# A nanobody interface on the fourth winged-helix domain of SelB

The target was a Chloroflexota protein containing the fourth winged-helix domain of elongation factor SelB: MRVSDGVAFTTDAYREMAERVSAHIRANGSVTLAEVRDILSTSRKYSQALLEHMDAERITRRVGDARVLRRG

The starting binder was a 126-residue nanobody: DVQLVESGGGLVQAGGSLRVSCAASGRTDRIAVMGWFRQAPGKEREFVAAIDWSDGDTYYADSVKGRFTISRDSAKNTVYLQMNSLKPEDTAVYYCAATLKPDDDDDDDYYSEYYWGQGTQVTVSS

Predicted complex (target, then binder):
């Protein structure tokens, strides 16, 4: 699957990464881009693309410089 | 542009209560989410609570669930944070944040526009 600006994921990779990010948000209330980079051990560009796709799918909601879950 | 002005901070004893407010002015018709972050000395700013302006859904950090309540008065473009059962660990500068929605889009997170207030100090003594 494809998200943005030359960044693409397999469907399985996206699902795994989104669950790891969502688990972090459930435990801590929110996640920042920097935290996603640490959680997934990946680049800023890749982390931003993941978060933007999660926003587009209405999984997350941006609040300031962080994201929260739209639904549990 | 949106301007955010916080008020209501102060000194309170542990176990006490305090309510902080954030009034928005300017392009308030495009506000999508308002919320609160806090920053204690020597620590990174952390999320506290948020409210979705369209449907009223609320979000809380685990550290404040059950003690803090976010609410809004849409007629005044104001968000409130009621803080009960305060602990010394809640001592911080509390910052109001607002995220704007693009003019014609649904909940797409393509807007880069977000705004912060100047902060209000909350100090909880033991």
């Amino acid at each position: 699957m494809r998200v943005s600006d030359g960044v693409a994921f397999t469907t399985d990779a996206y699902r795994e990464m989104a669950e790891r990010v969502s688990a972090h948000i459930r435990a801590n209330g929110s996640v920042t881009l920097a935290e996603v980079r640490d959680i997934l051990s990946t680049s800023r560009k890749y982390s931003q693309a993941l978060l933007e796709h999660m926003d587009a799918e209405r999984i997350t909601r941006r609040v300031g410089d962080a994201r929260v879950l739209r639904r549990g | 542009d949106v301007q955010l002005v916080e008020s209501g901070g102060g000194l309170v004893q542990a176990g006490g209560s305090l309510r902080v407010s954030c009034a928005a002015s300017g392009r308030t018709d495009r506000i999508a989410v308002m919320g609160w972050f806090r920053q204690a000395p020597g620590k990174e700013r952390e999320f506290v609570a948020a409210i979705d302006w369209s449907d009223g859904d609320t979000y809380y950090a685990d550290s404040v669930k059950g003690r803090f309540t976010i609410s809004r008065d849409s007629a005044k473009n104001t968000v409130y944070l009621q803080m009960n059962s305060l602990k010394p660990e809640d001592t911080a500068v509390y910052y109001c944040a607002a995220t704007l929605k693009p003019d014609d889009d649904d909940d797409d997170d393509y807007y880069s526009e977000y705004y912060w207030g100047q902060g209000t100090q909350v100090t909880v003594s033991s």

The site comprised target strand residues R61–V63 and R67–L69, loop residues including R58, G64, D65, R70 and R71, and helical residues including Q48, E52 and D55. Numbering is sequential along each chain, rather than by an antibody scheme. All structures and judgements of binding here came from prediction, and none from experiment. In each round, a script mutated the best design so far, called the incumbent. The starting nanobody could not be placed reliably on the target.

## The target's strands and the turn between them

Round 1 introduced Y59M in CDR2, and predicted affinity was much higher. The nanobody now took up a defined position, with its M59 against target R61, V68 and R70. A flexible, nonpolar methionine probably suited the surface formed by the valine and the aliphatic stems of the arginines better than a rigid ring did. This variant became the incumbent.

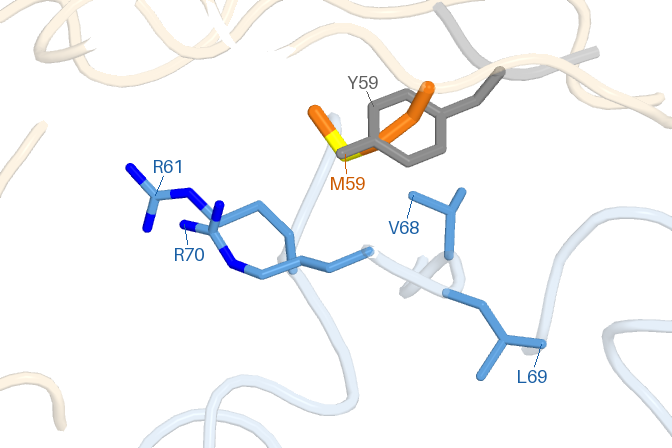
Binder mutation Y59M is shown with target R61, V68, L69 and R70, with the old side chain gray, the new one orange and target residues blue. Only one of the repeated predictions is pictured each time, with dashes for its possible hydrogen bonds; some don't hold up in repeat predictions, and the text doesn't count them.

Round 2 combined T99I, Y110H and Y114M in CDR3, and the variant underperformed severely in silico. In the incumbent, binder T99 hydrogen-bonded to the backbone of target G64, binder Y110 lay against target R44 and Q48, and binder Y114 covered target G64 and D65. The variant had no dependable placement and was discarded. Isoleucine cannot make a side-chain hydrogen bond, which may have contributed.

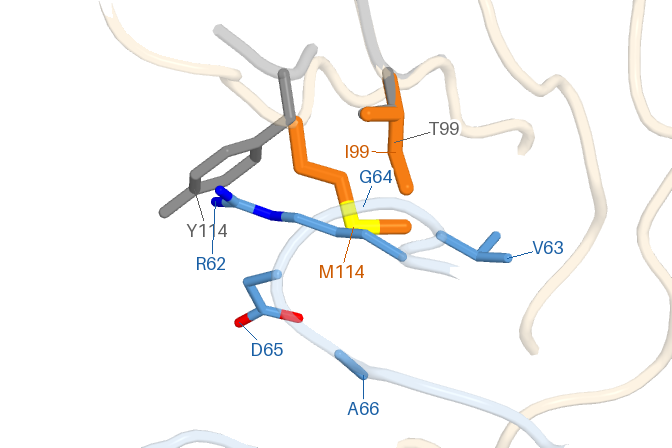
Binder Y114M and T99I are laid onto the earlier design's pose beside target R62, V63, G64, D65 and A66.

In round 3, T99N, D109P and Y114V were together computed to be favorable. Binder N99 kept the bond to the target G64 backbone and rested against target V63, while the smaller binder V114 still met G64. Framework residues F37 and F47 gained contact with target G64 and V63, respectively. Proline at binder 109 gave up salt bridges to target R62 and R67, but also removed a negative charge near target E52. Relieved repulsion and a closer fit around the turn may both have helped. All three mutations were carried forward.

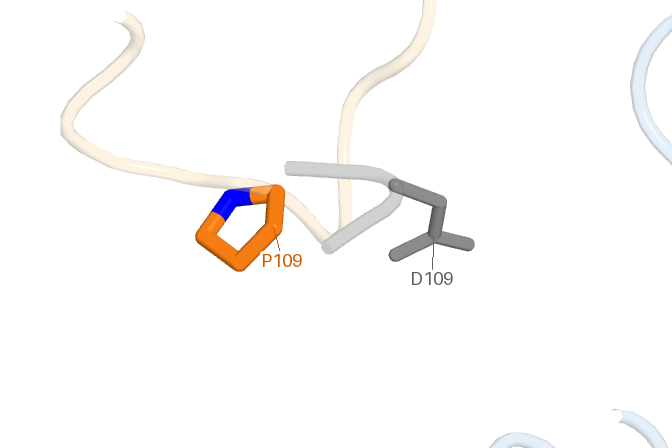
Binder D109P is shown with the old binder laid onto the new pose, and no target residue is near enough to be drawn.

## The arginine-rich surface and the neighboring helix

Round 4 paired M59E with Y110S and was expected to reduce affinity. Binder E59 reached the backbone of target R71 but lost methionine's contact with target R61, and binder D52 lost its salt bridge to target R70. Binder S110 gained a hydrogen bond to target E52. The disturbance around CDR2 may have outweighed that gain, and the pair was rejected.

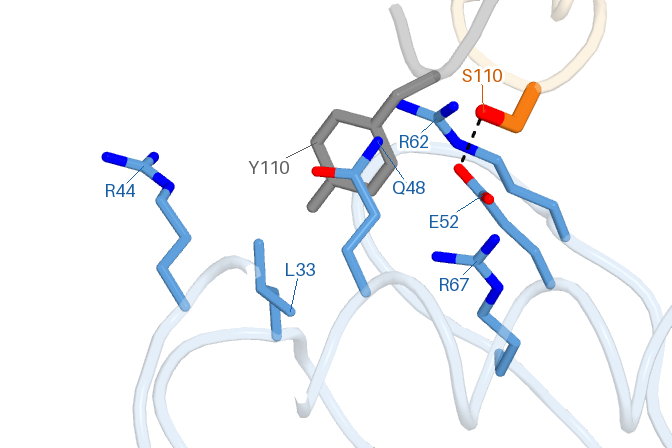
Binder Y110S is shown near target Q48, E52, R62 and R67.

Round 5 tested S112T alone, which left predicted affinity essentially unchanged. Both serine and threonine at this CDR3 position only grazed target R62, so the extra methyl group apparently had little to act on. The incumbent was retained.

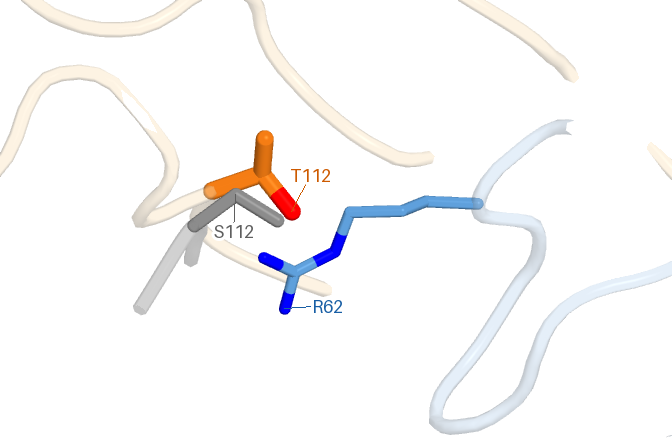
Binder S112T is shown beside target R62.

For round 6, A32R in CDR1 and D52L in CDR2 were computed to be strongly unfavorable. Binder A32 had made a backbone hydrogen bond to target R61, and binder D52 had formed salt bridges with target R61 and R70. The variant could not be positioned with any certainty and was dropped. Removing an acid and adding a base beside these arginines plausibly spoiled the charge match.

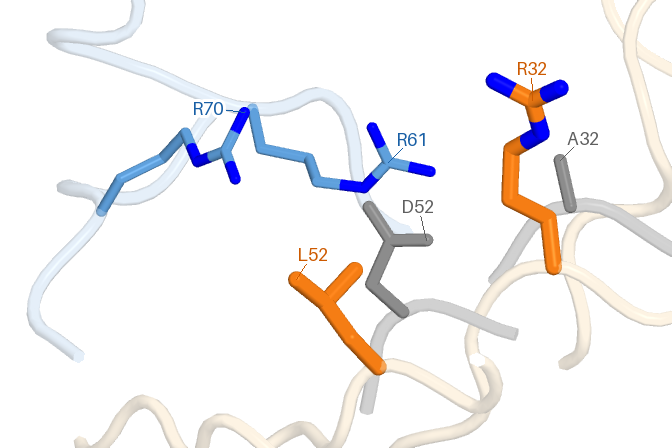
Binder D52L and A32R are shown with target R61 and R70.

Round 7 made N99T and Y110D, and predicted affinity was lower. Binder T99 still bonded to the target G64 backbone but lacked asparagine's contact with target V63, and framework W116 lost touch with G64. Binder D110 formed salt bridges with target R62 and R67, at the price of sitting near the like-charged target E52. This mixed pocket may offer an acid little net benefit. Neither mutation was kept.

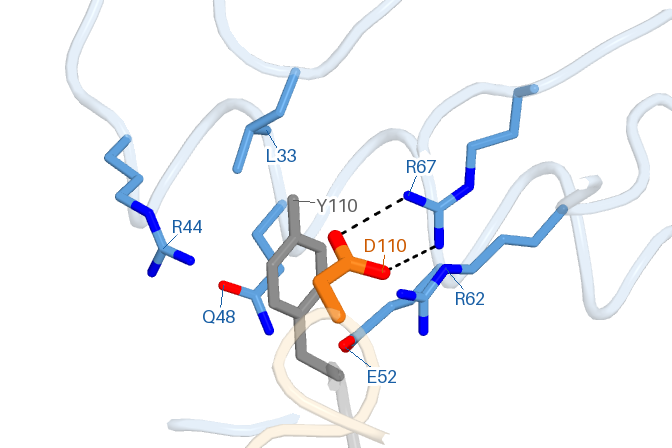
Binder Y110D is shown among target Q48, E52, R62 and R67.

The mutations of round 8, D52I and Y111T, were expected to reduce affinity sharply. Binder I52 merely brushed target R70, where aspartate had paired with both R61 and R70, and the salt bridge from binder D55 to target R58 also disappeared. Binder position 111 stayed marginal to target R62 with either side chain, making the missing acid the likelier cause. The incumbent stood.

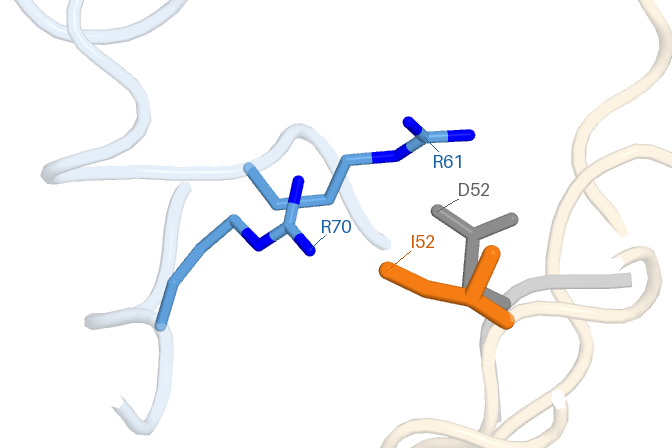
Binder D52I is shown beside target R61 and R70.

With N99Q and Y110F, the round 9 variant underperformed by a wide margin in silico. No reliable complex was modelled, so the bond from binder N99 to target G64 and the contacts of binder Y110 with target Q48 and R62 had no counterparts to inspect. Glutamine may have been too long for the turn, but the missing tyrosine hydroxyl could also have mattered. The pair was discarded.

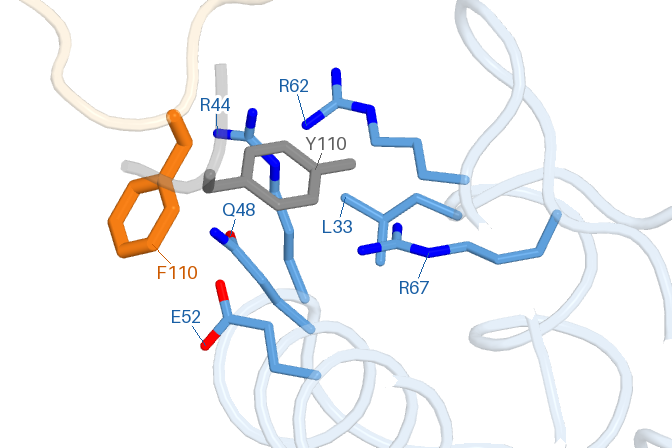
Binder Y110F is shown with target R44, Q48, E52, R62 and R67.

## The turn and the margins of the site

Round 10 combined T58G and V114L, which were computed to be unfavorable. Binder T58 had only skimmed target R71, and glycine made no persistent contact. Binder L114 reached target V63 as well as G64, but binder V33 and F37 lost their respective contacts with those residues, and binder R45 lost its salt bridge to target D65. The longer side chain may have displaced its neighbors, or glycine may have loosened CDR2. Neither change was adopted.

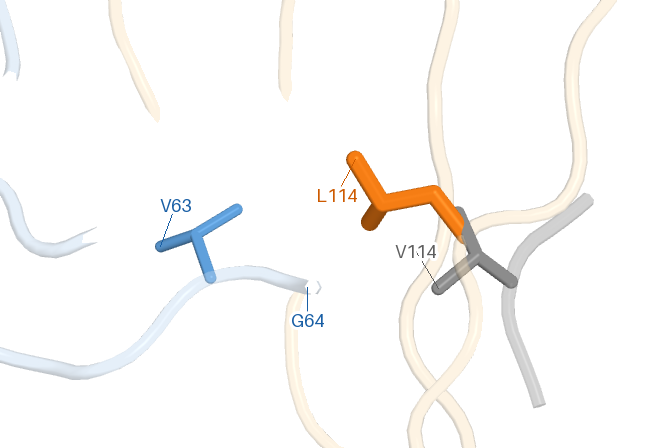
Binder V114L is shown at target V63 and G64, with the old binder laid onto the new pose.

In round 11, D52L, T58I and A97K gave a much lower predicted affinity. Binder T58 and A97 had been at the fringes of target R71 and G64, respectively, whereas binder D52 had engaged target R61 and R70. The variant lacked a trustworthy placement and was rejected. It again implicated the aspartate, although the added lysine could have been disruptive too.

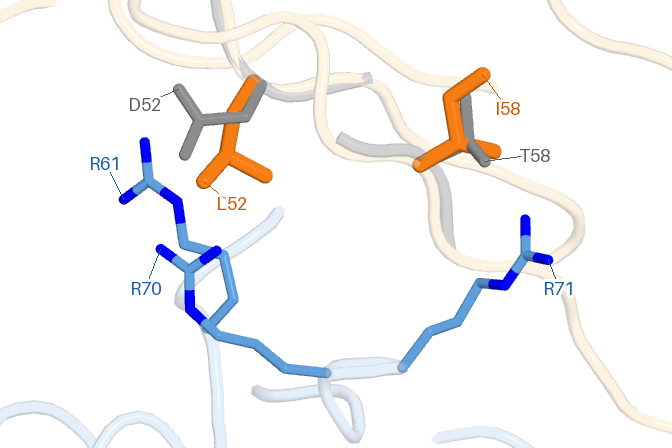
Binder D52L and T58I are laid onto the earlier design's pose near target R61, R70 and R71.

Round 12 introduced Y110Q and V114S, and the variant performed on a par with the incumbent in silico. Binder Q110 lost contact with target Q48 but preserved the backbone hydrogen bond to target R62, and binder S114 still lay against target G64. Although some framework contacts with the turn were lost, neither the ring at 110 nor the valine at 114 appeared essential. The incumbent remained.

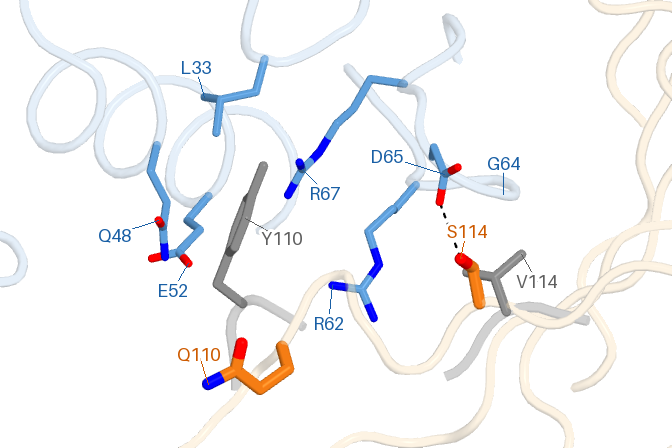
Binder Y110Q and V114S are shown with target Q48, E52, R62, G64, D65 and R67.

## Around R61 and R62 of the target

Round 13 made Y111N and S112E, which were expected to enhance affinity. Binder N111 remained peripheral, but binder E112 formed a salt bridge with target R61 and a backbone hydrogen bond to target R62. Glutamate offered reach and charge that serine and threonine lacked, and probably compensated for the lost bonds from binder A32 to target R61 and binder R45 to target D65. Both mutations entered the incumbent.

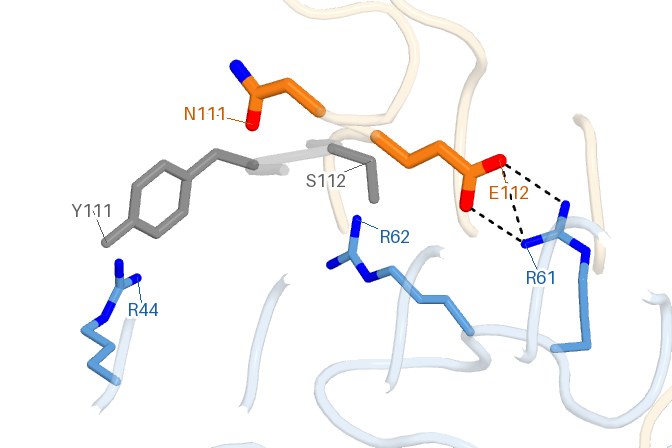
Binder S112E and Y111N are shown near target R44, R61 and R62.

In round 14, the variant carrying D29F and Y110S outperformed the incumbent in silico. Binder position 29, in CDR1, had no lasting target contact before or after, so the contacts could not explain any part it played. Binder Y110 had by now retained only a slight touch on target R62, whereas S110 hydrogen-bonded to target E52 and R67 and, through its backbone, to R62. A small neutral hydroxyl seemed to suit these opposite charges, even though binder D108 and E44 now sat near target acids. Both mutations were kept. Serine had also appeared in round 4, suggesting that M59E or the different background accounted for that result.

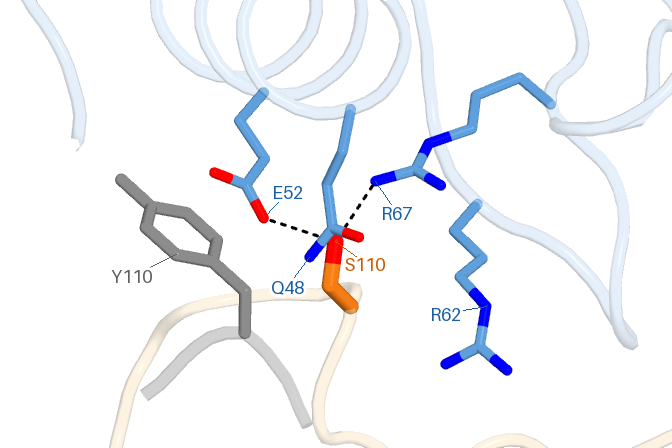
Binder Y110S is shown among target Q48, E52, R62 and R67.

Round 15 tested E112Q with V114Q, and predicted affinity was lower. Binder Q112 lost both the salt bridge to target R61 and the backbone bond to target R62, and binder N99 also lost a bond to R62. Binder Q114 added contact with target D65, and binder A32 and D52 re-engaged target R61, but these gains were evidently insufficient. Because glutamine resembles glutamate in size, the result suggested a role for the charge. The variant was set aside.

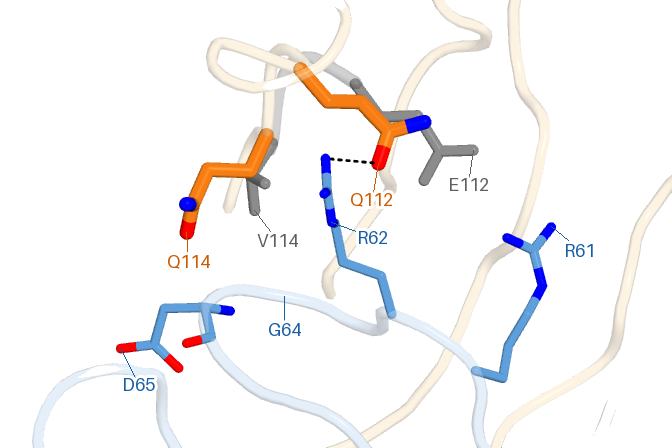
Binder V114Q and E112Q are shown with target R61, R62, G64 and D65.

Round 16, with S110Y and E112Y, was computed to be unfavorable. Binder Y110 contacted target E52 but lacked serine's bonds to target R62 and R67. Binder Y112 hydrogen-bonded to target R61 in place of the salt bridge and leaned on R62 without the backbone bond. The bulky rings probably kept CDR3 from lying closely along the strand, and neither was retained.

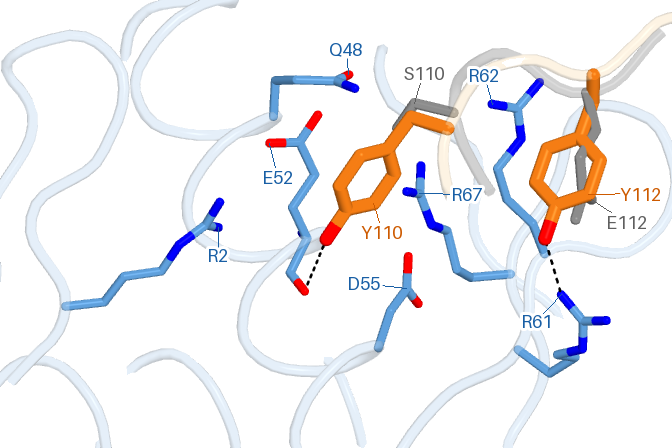
Binder S110Y and E112Y are shown near target E52, D55, R61, R62 and R67.

In round 17, N99V and P109S were expected to reduce affinity substantially. Binder V99 still touched target V63 but could not reproduce asparagine's hydrogen bonds to the backbone of target R62 and G64. Binder S109 gained a hydrogen bond to target D55 while losing proline's backbone bond to R62, and binder S110 lost its bonds to target R62 and R67. Losing both a polar anchor and proline's rigidity may have unsettled the loop. The incumbent was unchanged.

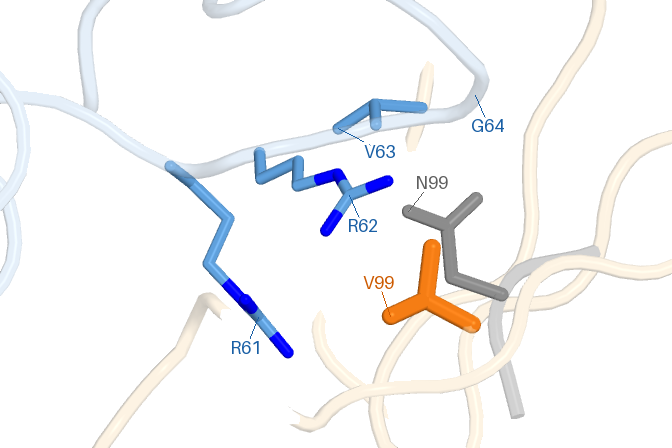
Binder N99V is shown with target R61, R62, V63 and G64.

Round 18 paired A32D with M59Y, and the variant underperformed markedly in silico. Binder D32 gained a salt bridge and a backbone bond to target R61, and binder Y59 added target L69 to methionine's contacts. However, binder D52 and D57 lost their salt bridges to target R70, and binder D55 lost its bridge to target R58. Consistent with round 1, the ring may have forced CDR2 away from its partners, although D32 could share responsibility. The pair was rejected.

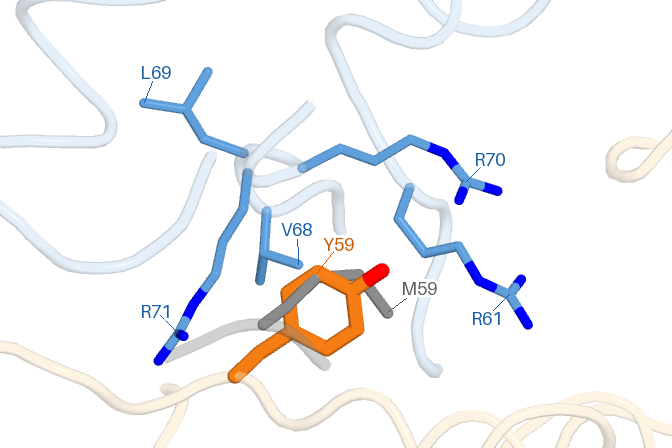
Binder M59Y is shown against target R61, V68, L69, R70 and R71.

## The assembled interface

The best design overall came from round 14 and carried D29F, Y59M, T99N, D109P, Y110S, Y111N, S112E and Y114V. Its interface was modelled with confidence, and its predicted affinity was far higher than that of the start.

Its sequence was: DVQLVESGGGLVQAGGSLRVSCAASGRTFRIAVMGWFRQAPGKEREFVAAIDWSDGDTMYADSVKGRFTISRDSAKNTVYLQMNSLKPEDTAVYYCAANLKPDDDDDDPSNEEVYWGQGTQVTVSS

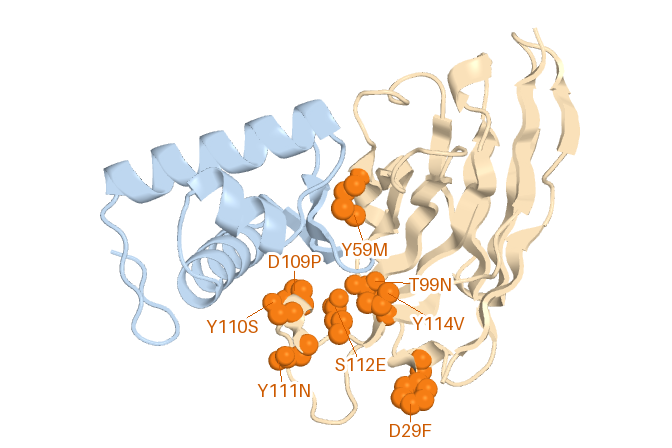
The whole final complex is shown with the target pale blue, the binder pale orange and the side chains that differ from the start as orange spheres.

The predictions favored a binder that met the target's exposed arginines with well-placed acids: binder D52, D55 and D57 toward target R58 and R70, and binder E112 toward target R61. They favored methionine at binder 59 against target R61, V68 and R70, the only substitution whose benefit was isolated. Binder V33, F37, F47, A50 and W116 supplied a nonpolar surface for target V63 and G64, with a small residue such as valine at binder 114. Along the target's R62–G64 backbone, the preferred CDR3 had asparagine at 99 and proline at 109, with serine at 110 bridging target E52 and R67.

The predictions disfavored variants with hydrophobic residues at binder 52 or 99, tyrosine or glutamate at 59, a charge at 32, or a neutral replacement for E112, although most of this evidence came from combined mutations. Acids at binder 109 or 110 gained salt bridges but faced target E52, and belonged to less favored designs. In these models, additional contacts seldom paid when they came at the expense of the CDR2 salt bridges or the CDR3 hydrogen bonds to the target's backbone.